# Nanobody design against a Myb/SANT-like DNA-binding domain-containing protein

Target, a Myb/SANT-like DNA-binding domain-containing protein from Otophysi (possibly a single domain of it): FYGKALMPNFTLEQKLYLLQKIHSVVDAVQDFRKDTNTTVYRNAVWAELAQAFNEAFPNRPPSSVGSLKTLWKRLKVECRVALQRRQEQQASGMPLTALTQVNSTCLTCSSSDIQVHPVCGVY

Starting nanobody, numbered sequentially along the chain: QVQLQESGGGLVQAGGSLRLSCAASGRTSSLFSMGWFRQAPGKEREFVAAVRLRLGITYYADSVKGRFTISRDNAKNTVFLQMNSLKPEDTAVYYCAGSEYLGKPIPESEYDYWGKGTQVTVSS

In silico complex, binder last:
């Protein structure tokens, strides 16, 4: 039984697509104020992203807005863990674990979402 | 890979109208927005109008609000700029641009693909 490890099997290309597109609107998609204008805009952004995502990967099962929100949440956690590991390796003088392409892309995102330092993402 | 082709430019008297067209070809499903910029001689290229292709939301520079209308033909991946009440200051090369950027499609830096431009000349 793989229930706890079961999550949508998104390809590397799908993960990178989501990160690249959401990067520019992270503040909008993370703005949970309840006013009508903010809620309408946030919902429209997610709907557009899901449609574009499915058009970009027609050979994969279509993903819902909910599935993409879950993927975004999981990618943020993965990147936070990778950052913490590298910080611990630096502090202990151990060799740094190489960043995956997902981690590199995610850690160059806005610090407001992933609590990453801008210096870590500039280069 | 997206290619953009403008058409419809020309010479018109002040107060007149023109309709510009921009046809997108190639991997057009990658685009979130298409828009129009213009550049007069010796000036920086400036934003005119844009539309979110899936959502239909439109954006206009203040200088053209009420006079210009952007629209989209989803079946052909073509956008149009209807320009009414034209003024000599509207004289410029008009460029069609396409964006794979999900954010608001206003800064020039957020556009990935550019057409060759079409000349619009408004005589006084």
């Amino acid at each position: 039984f793989y229930g706890k490890a079961l999550m949508p099997n998104f390809t590397l290309e799908q993960k990178l697509y989501l990160l690249q597109k959401i990067h520019s609107v992270v503040d909008a998609v993370q703005d949970f104020r309840k006013d009508t204008n903010t809620t309408v805009y946030r919902n429209a952004v997610w709907a557009e992203l899901a449609q574009a995502f499915n058009e970009a990967f027609p050979n994969r099962p279509p993903s819902s807005v909910g599935s993409l929100k879950t993927l975004w949440k999981r990618l943020k956690v993965e990147c936070r863990v990778a950052l913490q590991r590298r910080q611990e390796q630096q502090a202990s003088g151990m060799p740094l674990t190489a960043l995956t392409q997902v981690n590199s892309t995610c850690l160059t995102c806005s610090s407001s979402d992933i609590q990453v330092h801008p210096v870590c993402g500039v280069y | 890979q997206v290619q953009l082709q403008e058409s419809g430019g020309g010479l018109v008297q002040a107060g007149g109208s023109l309709r510009l067209s921009c046809a997108a070809s190639g991997r057009t499903s990658s685009l979130f927005s298409m828009g129009w910029f213009r550049q007069a001689p010796g000036k920086e290229r400036e934003f005119v109008a844009a539309v979110r292709l899936r959502l239909g939301i439109t954006y206009y520079a203040d200088s053209v609000k009420g006079r210009f209308t952007i629209s989209r033909d989803n079946a052909k991946n073509t956008v149009f700029l209807q320009m009414n009440s034209l003024k000599p200051e509207d004289t410029a090369v008009y460029y069609c641009a396409g964006s794979e950027y999900l954010g608001k499609p206003i800064p020039e830096s957020e556009y990935d693909y550019w057409g060759k431009g079409t000349q619009v000349t408004v005589s006084s």

All structures and binding changes described here are computed predictions, not measurements.

## 1. E100Q

The binder's E100, in CDR3, makes a backbone hydrogen bond to target K21. Replacing it with the uncharged amide glutamine is predicted to weaken binding sharply, so the starting design remains the incumbent.

The variant has no reliable docked position. Glutamine keeps the same backbone, so the original hydrogen bond does not explain the loss.

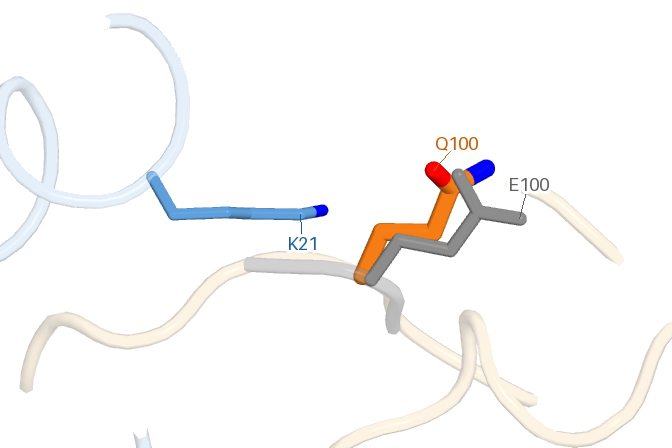
E100Q beside target K21, with the old side chain in gray, the new one in orange and target residues in blue. Here and below, any dashes link polar atoms that lie close in one sampled model; only those that persist from model to model count as bonds in the text.

## 2. R54V

In CDR2, the binder's R54 lies against target E48, A52 and E55 and forms a salt bridge with E55. Valine here is predicted to diminish binding greatly and is not kept.

The complex no longer settles into a dependable arrangement. A short, neutral side chain probably lacks both the reach and the charge to engage target E55.

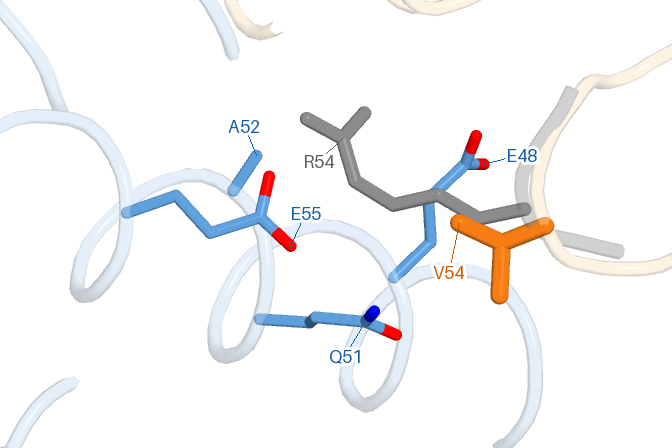
R54V laid onto the earlier design's pose, with target E48, Q51, A52 and E55.

## 3. L55I

The neighbouring CDR2 residue, L55, rests on target A44 and E48. Its isomer isoleucine is predicted to boost binding, and this variant becomes the incumbent.

I55 touches the same residues. Elsewhere, binder R52 gains a hydrogen bond to target Y41, while binder R54 loses its contact with target E48. Branching closer to the backbone may seat the loop a little differently while preserving the nonpolar contact.

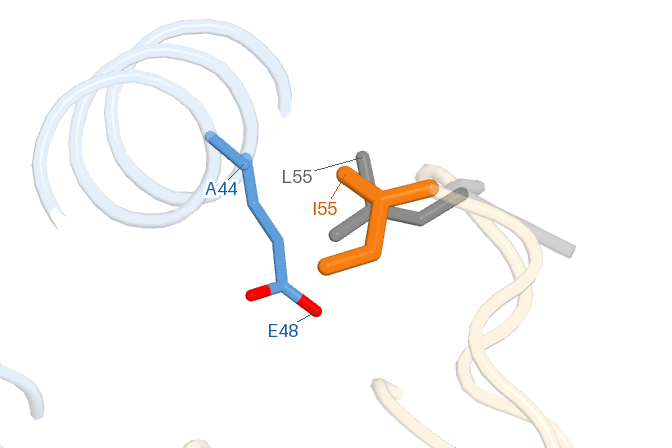
L55I with target A44 and E48.

## 4. F32V + E100G

The binder's F32, in CDR1, sits against target K21, E48 and A52, and its E100 bonds to K21 through the backbone. Shrinking both side chains is predicted to weaken binding severely. The incumbent stays.

No trustworthy binding mode emerges. Valine may leave a gap where the ring lay, and glycine may loosen CDR3, but their effects cannot be separated.

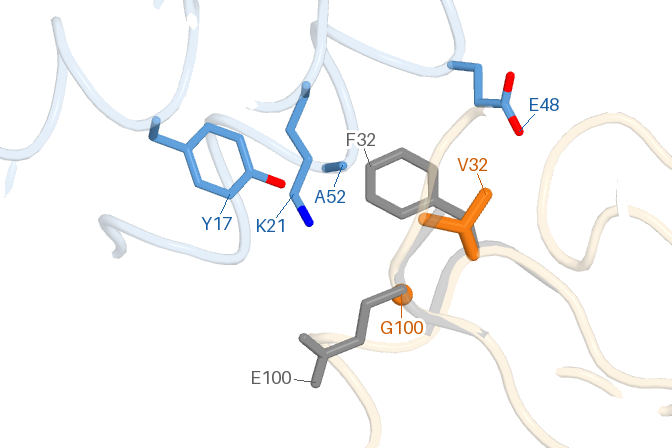
F32V + E100G laid onto the earlier design's pose, with target Y17, K21, E48 and A52.

## 5. S29G + R54Y

The binder's S29, in CDR1, only grazes target E55. Its R54 now contacts target Q51 and A52 and retains the salt bridge to E55. Together, the substitutions are predicted to diminish binding substantially, and neither is kept.

The variant's placement on the target is uncertain. Tyrosine is large but cannot replace the ion pair, which is a plausible cause, although the glycine could also contribute.

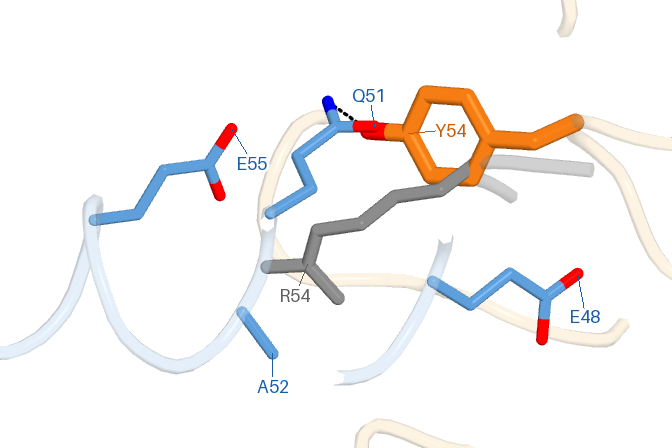
The R54Y substitution with target E48, Q51, A52 and E55.

## 6. L102M

In the incumbent, CDR3 residue L102 nestles among target K21, V25, E48 and L49. Methionine is predicted to strengthen binding, making L55I + L102M the new incumbent.

M102 keeps those contacts and also reaches target V45. This patch combines hydrophobic residues with the aliphatic stems of a lysine and a glutamate. A longer, flexible, nonpolar side chain probably fits it more fully.

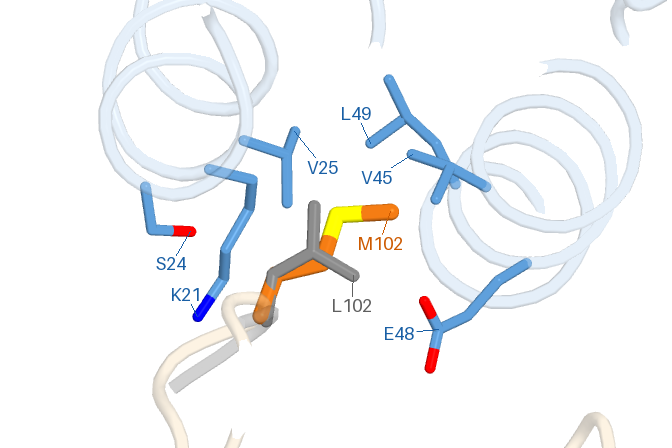
L102M with target K21, S24, V25, V45, E48 and L49.

## 7. F32K

Lysine replaces the binder's F32, whose ring contacts target K21, E48 and A52. The substitution is predicted to weaken binding by a wide margin and is dropped.

There is no credible docking for this variant. Lysine could in principle pair with target E48, but it gives up the broad ring surface and puts a positive charge near target K21. The site appears to favor nonpolar bulk.

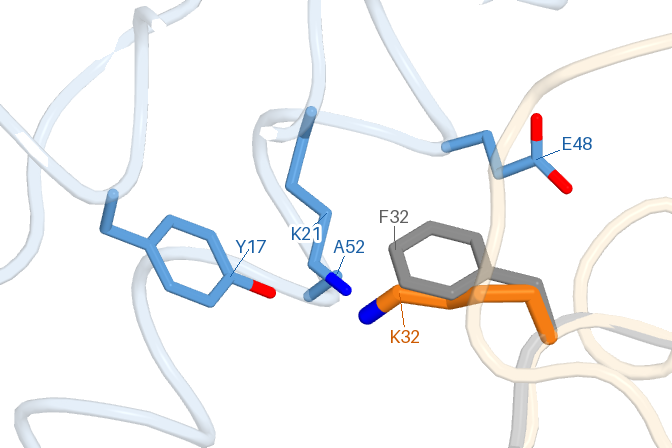
F32K laid onto the earlier design's pose, with target Y17, K21, E48 and A52.

## 8. I55R

The binder's I55 lies on target A44 and E48. Arginine in its place is predicted to diminish binding strongly, leaving the incumbent unchanged.

The variant finds no well-defined position. The nearby target E48 might seem to invite a positive charge, but binder R52 already pairs with it in the starting design. Another arginine may crowd the loop with charge while removing a compact hydrophobic contact with target A44.

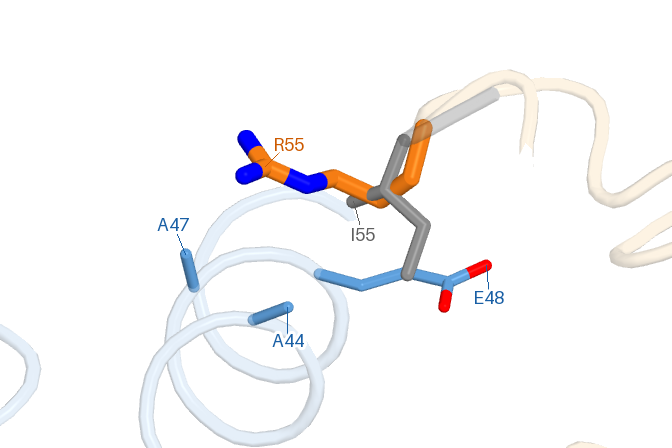
I55R with target A44, A47 and E48.

## 9. M102T

The binder's M102 spans target K21, V25, V45, E48 and L49. A change to threonine is predicted to weaken binding markedly, so methionine stays.

T102 touches target K21 and hydrogen-bonds to its backbone, but loses the rest of the patch. The bond from binder R52 to target Y41 also disappears. Threonine is probably too short and polar, and its new hydrogen bond does not seem to repay the lost hydrophobic contact.

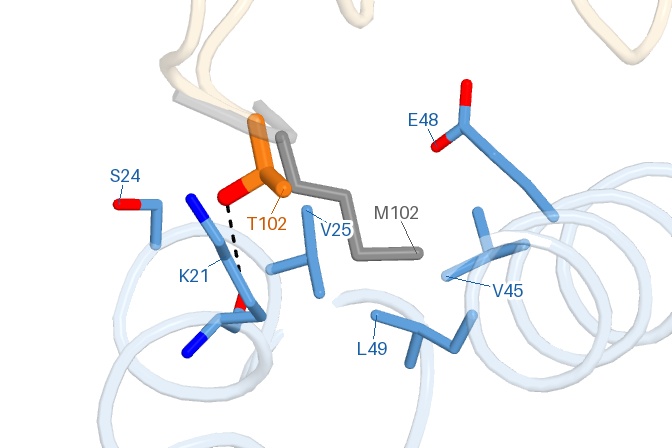
M102T with target K21, S24, V25, V45, E48 and L49.

## 10. E100Q + Y101L

In CDR3, the binder's E100 makes its backbone hydrogen bond to target K21, and Y101 only brushes target S24. This pair of substitutions is predicted to boost binding. Both join L55I and L102M in the incumbent.

Q100 keeps the backbone bond and L101 remains in light contact with target S24, so the contacts do not explain the gain. E100Q alone was strongly unfavorable in variant 1, which suggests that its effect depends on its surroundings. The difference could come from Y101L, from the substitutions adopted since then, or from both.

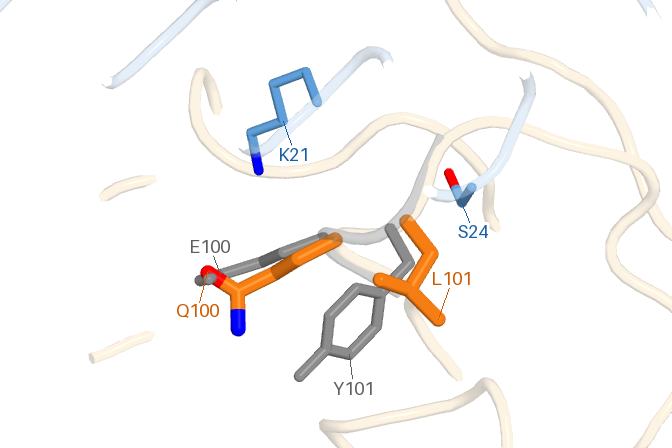
E100Q + Y101L with target K21 and S24.

## 11. F32K + I55L

The binder's F32 contacts target K21, E48 and A52, while its I55 contacts target A44 and E48. Introducing lysine and restoring the original leucine is predicted to diminish binding heavily. The incumbent stands.

The variant cannot be placed with confidence. F32K is the likelier cause, since it had this effect alone in variant 7, whereas the starting design docks with L55.

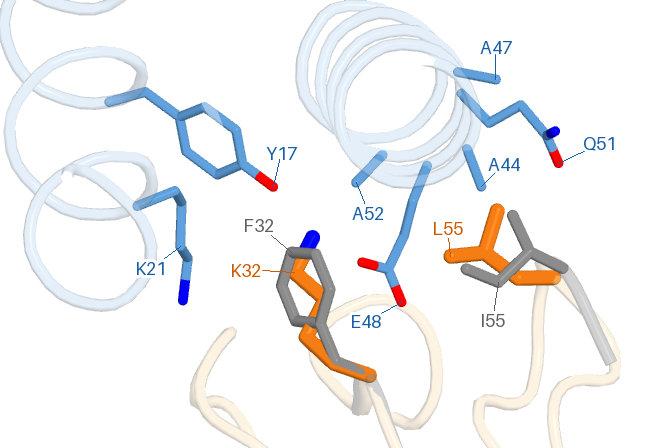
F32K + I55L laid onto the earlier design's pose, with target Y17, K21, A44, A47, E48, Q51 and A52.

## 12. S29H

The binder's S29 makes only glancing contact with target E55. Histidine is predicted to leave binding essentially unchanged, and the incumbent keeps serine.

H29 does form a hydrogen bond to target E55. At the edge of the interface, such a bond may be worth little more than the bonds to water it replaces.

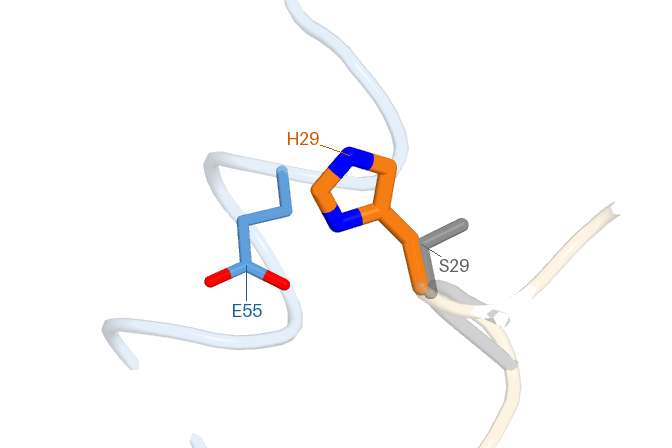
S29H with target E55.

## 13. Y59W + K104Y

The binder's Y59 in CDR2 and K104 in CDR3 each lightly touch target Y41. Placing tryptophan and tyrosine at these positions is predicted to weaken binding considerably, and neither is carried forward.

Neither new ring holds a consistent contact with the target. Meanwhile, binder R52 and R54 gain packing against target E48, and binder L101 sits more closely on target S24. These shifts do not account for so large a loss. The bulkier residues may disturb the loops, but neither can be singled out.

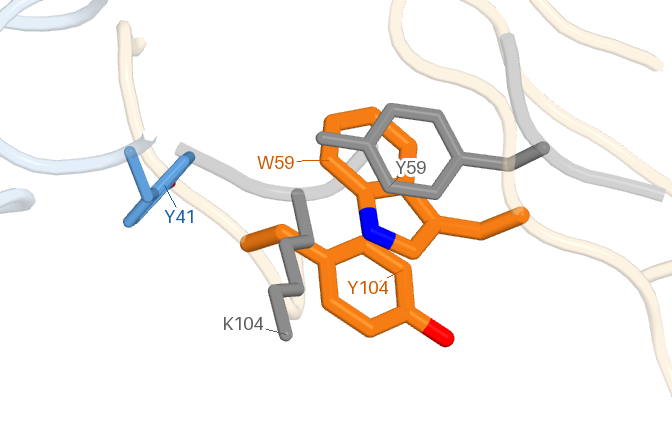
Y59W + K104Y with target Y41.

## 14. R54L

The binder's R54 runs along target Q51 and A52 and pairs with E55. Leucine is predicted to diminish binding steeply, so arginine is retained.

As with valine and tyrosine at this position, no convincing complex results. Side chains of quite different sizes share this outcome, which points to a need for arginine's combination of reach and positive charge.

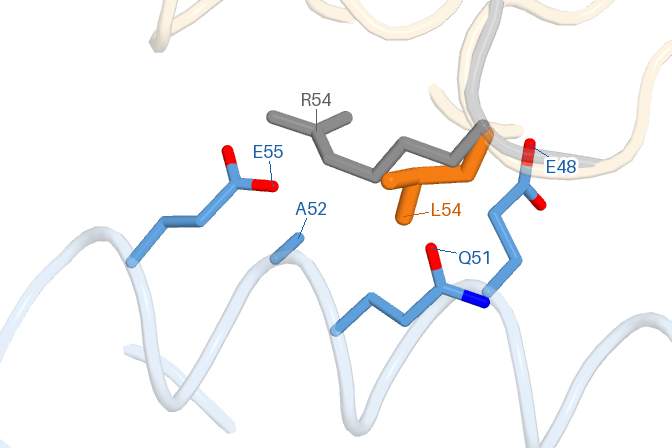
R54L laid onto the earlier design's pose, with target E48, Q51, A52 and E55.

## 15. F32P

Proline replaces the binder's F32, the ring that meets target K21, E48 and A52. This is predicted to weaken binding drastically, and the incumbent is unchanged.

The binder's position is again unresolved. Proline offers much less surface and constrains the CDR1 backbone. Loss of the aromatic ring is common to every variant at this position and is the simplest explanation.

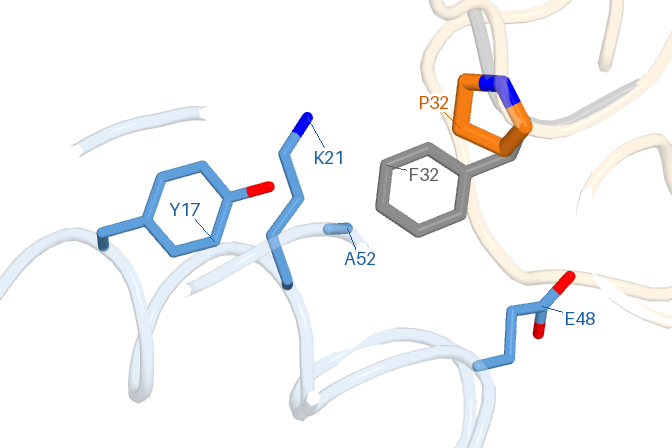
F32P laid onto the earlier design's pose, with target Y17, K21, E48 and A52.

## Final design

The best design is variant 10, carrying L55I + E100Q + Y101L + L102M. It is predicted to bind far more strongly than the starting nanobody, with moderate confidence in the modelled interface.

Final sequence: QVQLQESGGGLVQAGGSLRLSCAASGRTSSLFSMGWFRQAPGKEREFVAAVRLRIGITYYADSVKGRFTISRDNAKNTVFLQMNSLKPEDTAVYYCAGSQLMGKPIPESEYDYWGKGTQVTVSS

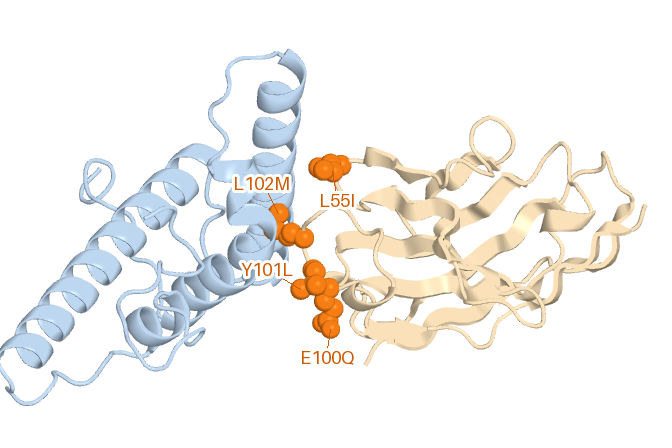
The whole final complex, with the target in pale blue, the binder in pale orange and side chains that differ from the start as orange spheres.

## What this target wants from a binder

The site is a helical surface with a hydrophobic patch bordered by charged residues. The predictions favor a long, nonpolar side chain at binder position 102, ideally methionine among those tried, to cover target V25, V45 and L49 and reach K21 and E48. They also favor phenylalanine at binder position 32, against target K21, E48 and A52, and a compact hydrophobic residue at 55, with isoleucine preferred over leucine.

Positive charge is favored at specific places. Binder R54 pairs with target E55, and binder R52 pairs with E48 and hydrogen-bonds to Y41, which binder I57 also contacts. Neither R52 nor I57 was varied, so their importance is inferred from structure alone. The backbones of binder Q100 and M102 bond to target K21 and S24, respectively, and Q100 is supported only alongside L101 in the final background.

The predictions argue against removing the ring at binder position 32 or the arginine at 54, adding positive charge at 32 or 55, placing a short polar residue at 102, and combining W59 with Y104. An extra hydrogen bond, whether at the rim or in place of hydrophobic packing, brings no predicted gain here.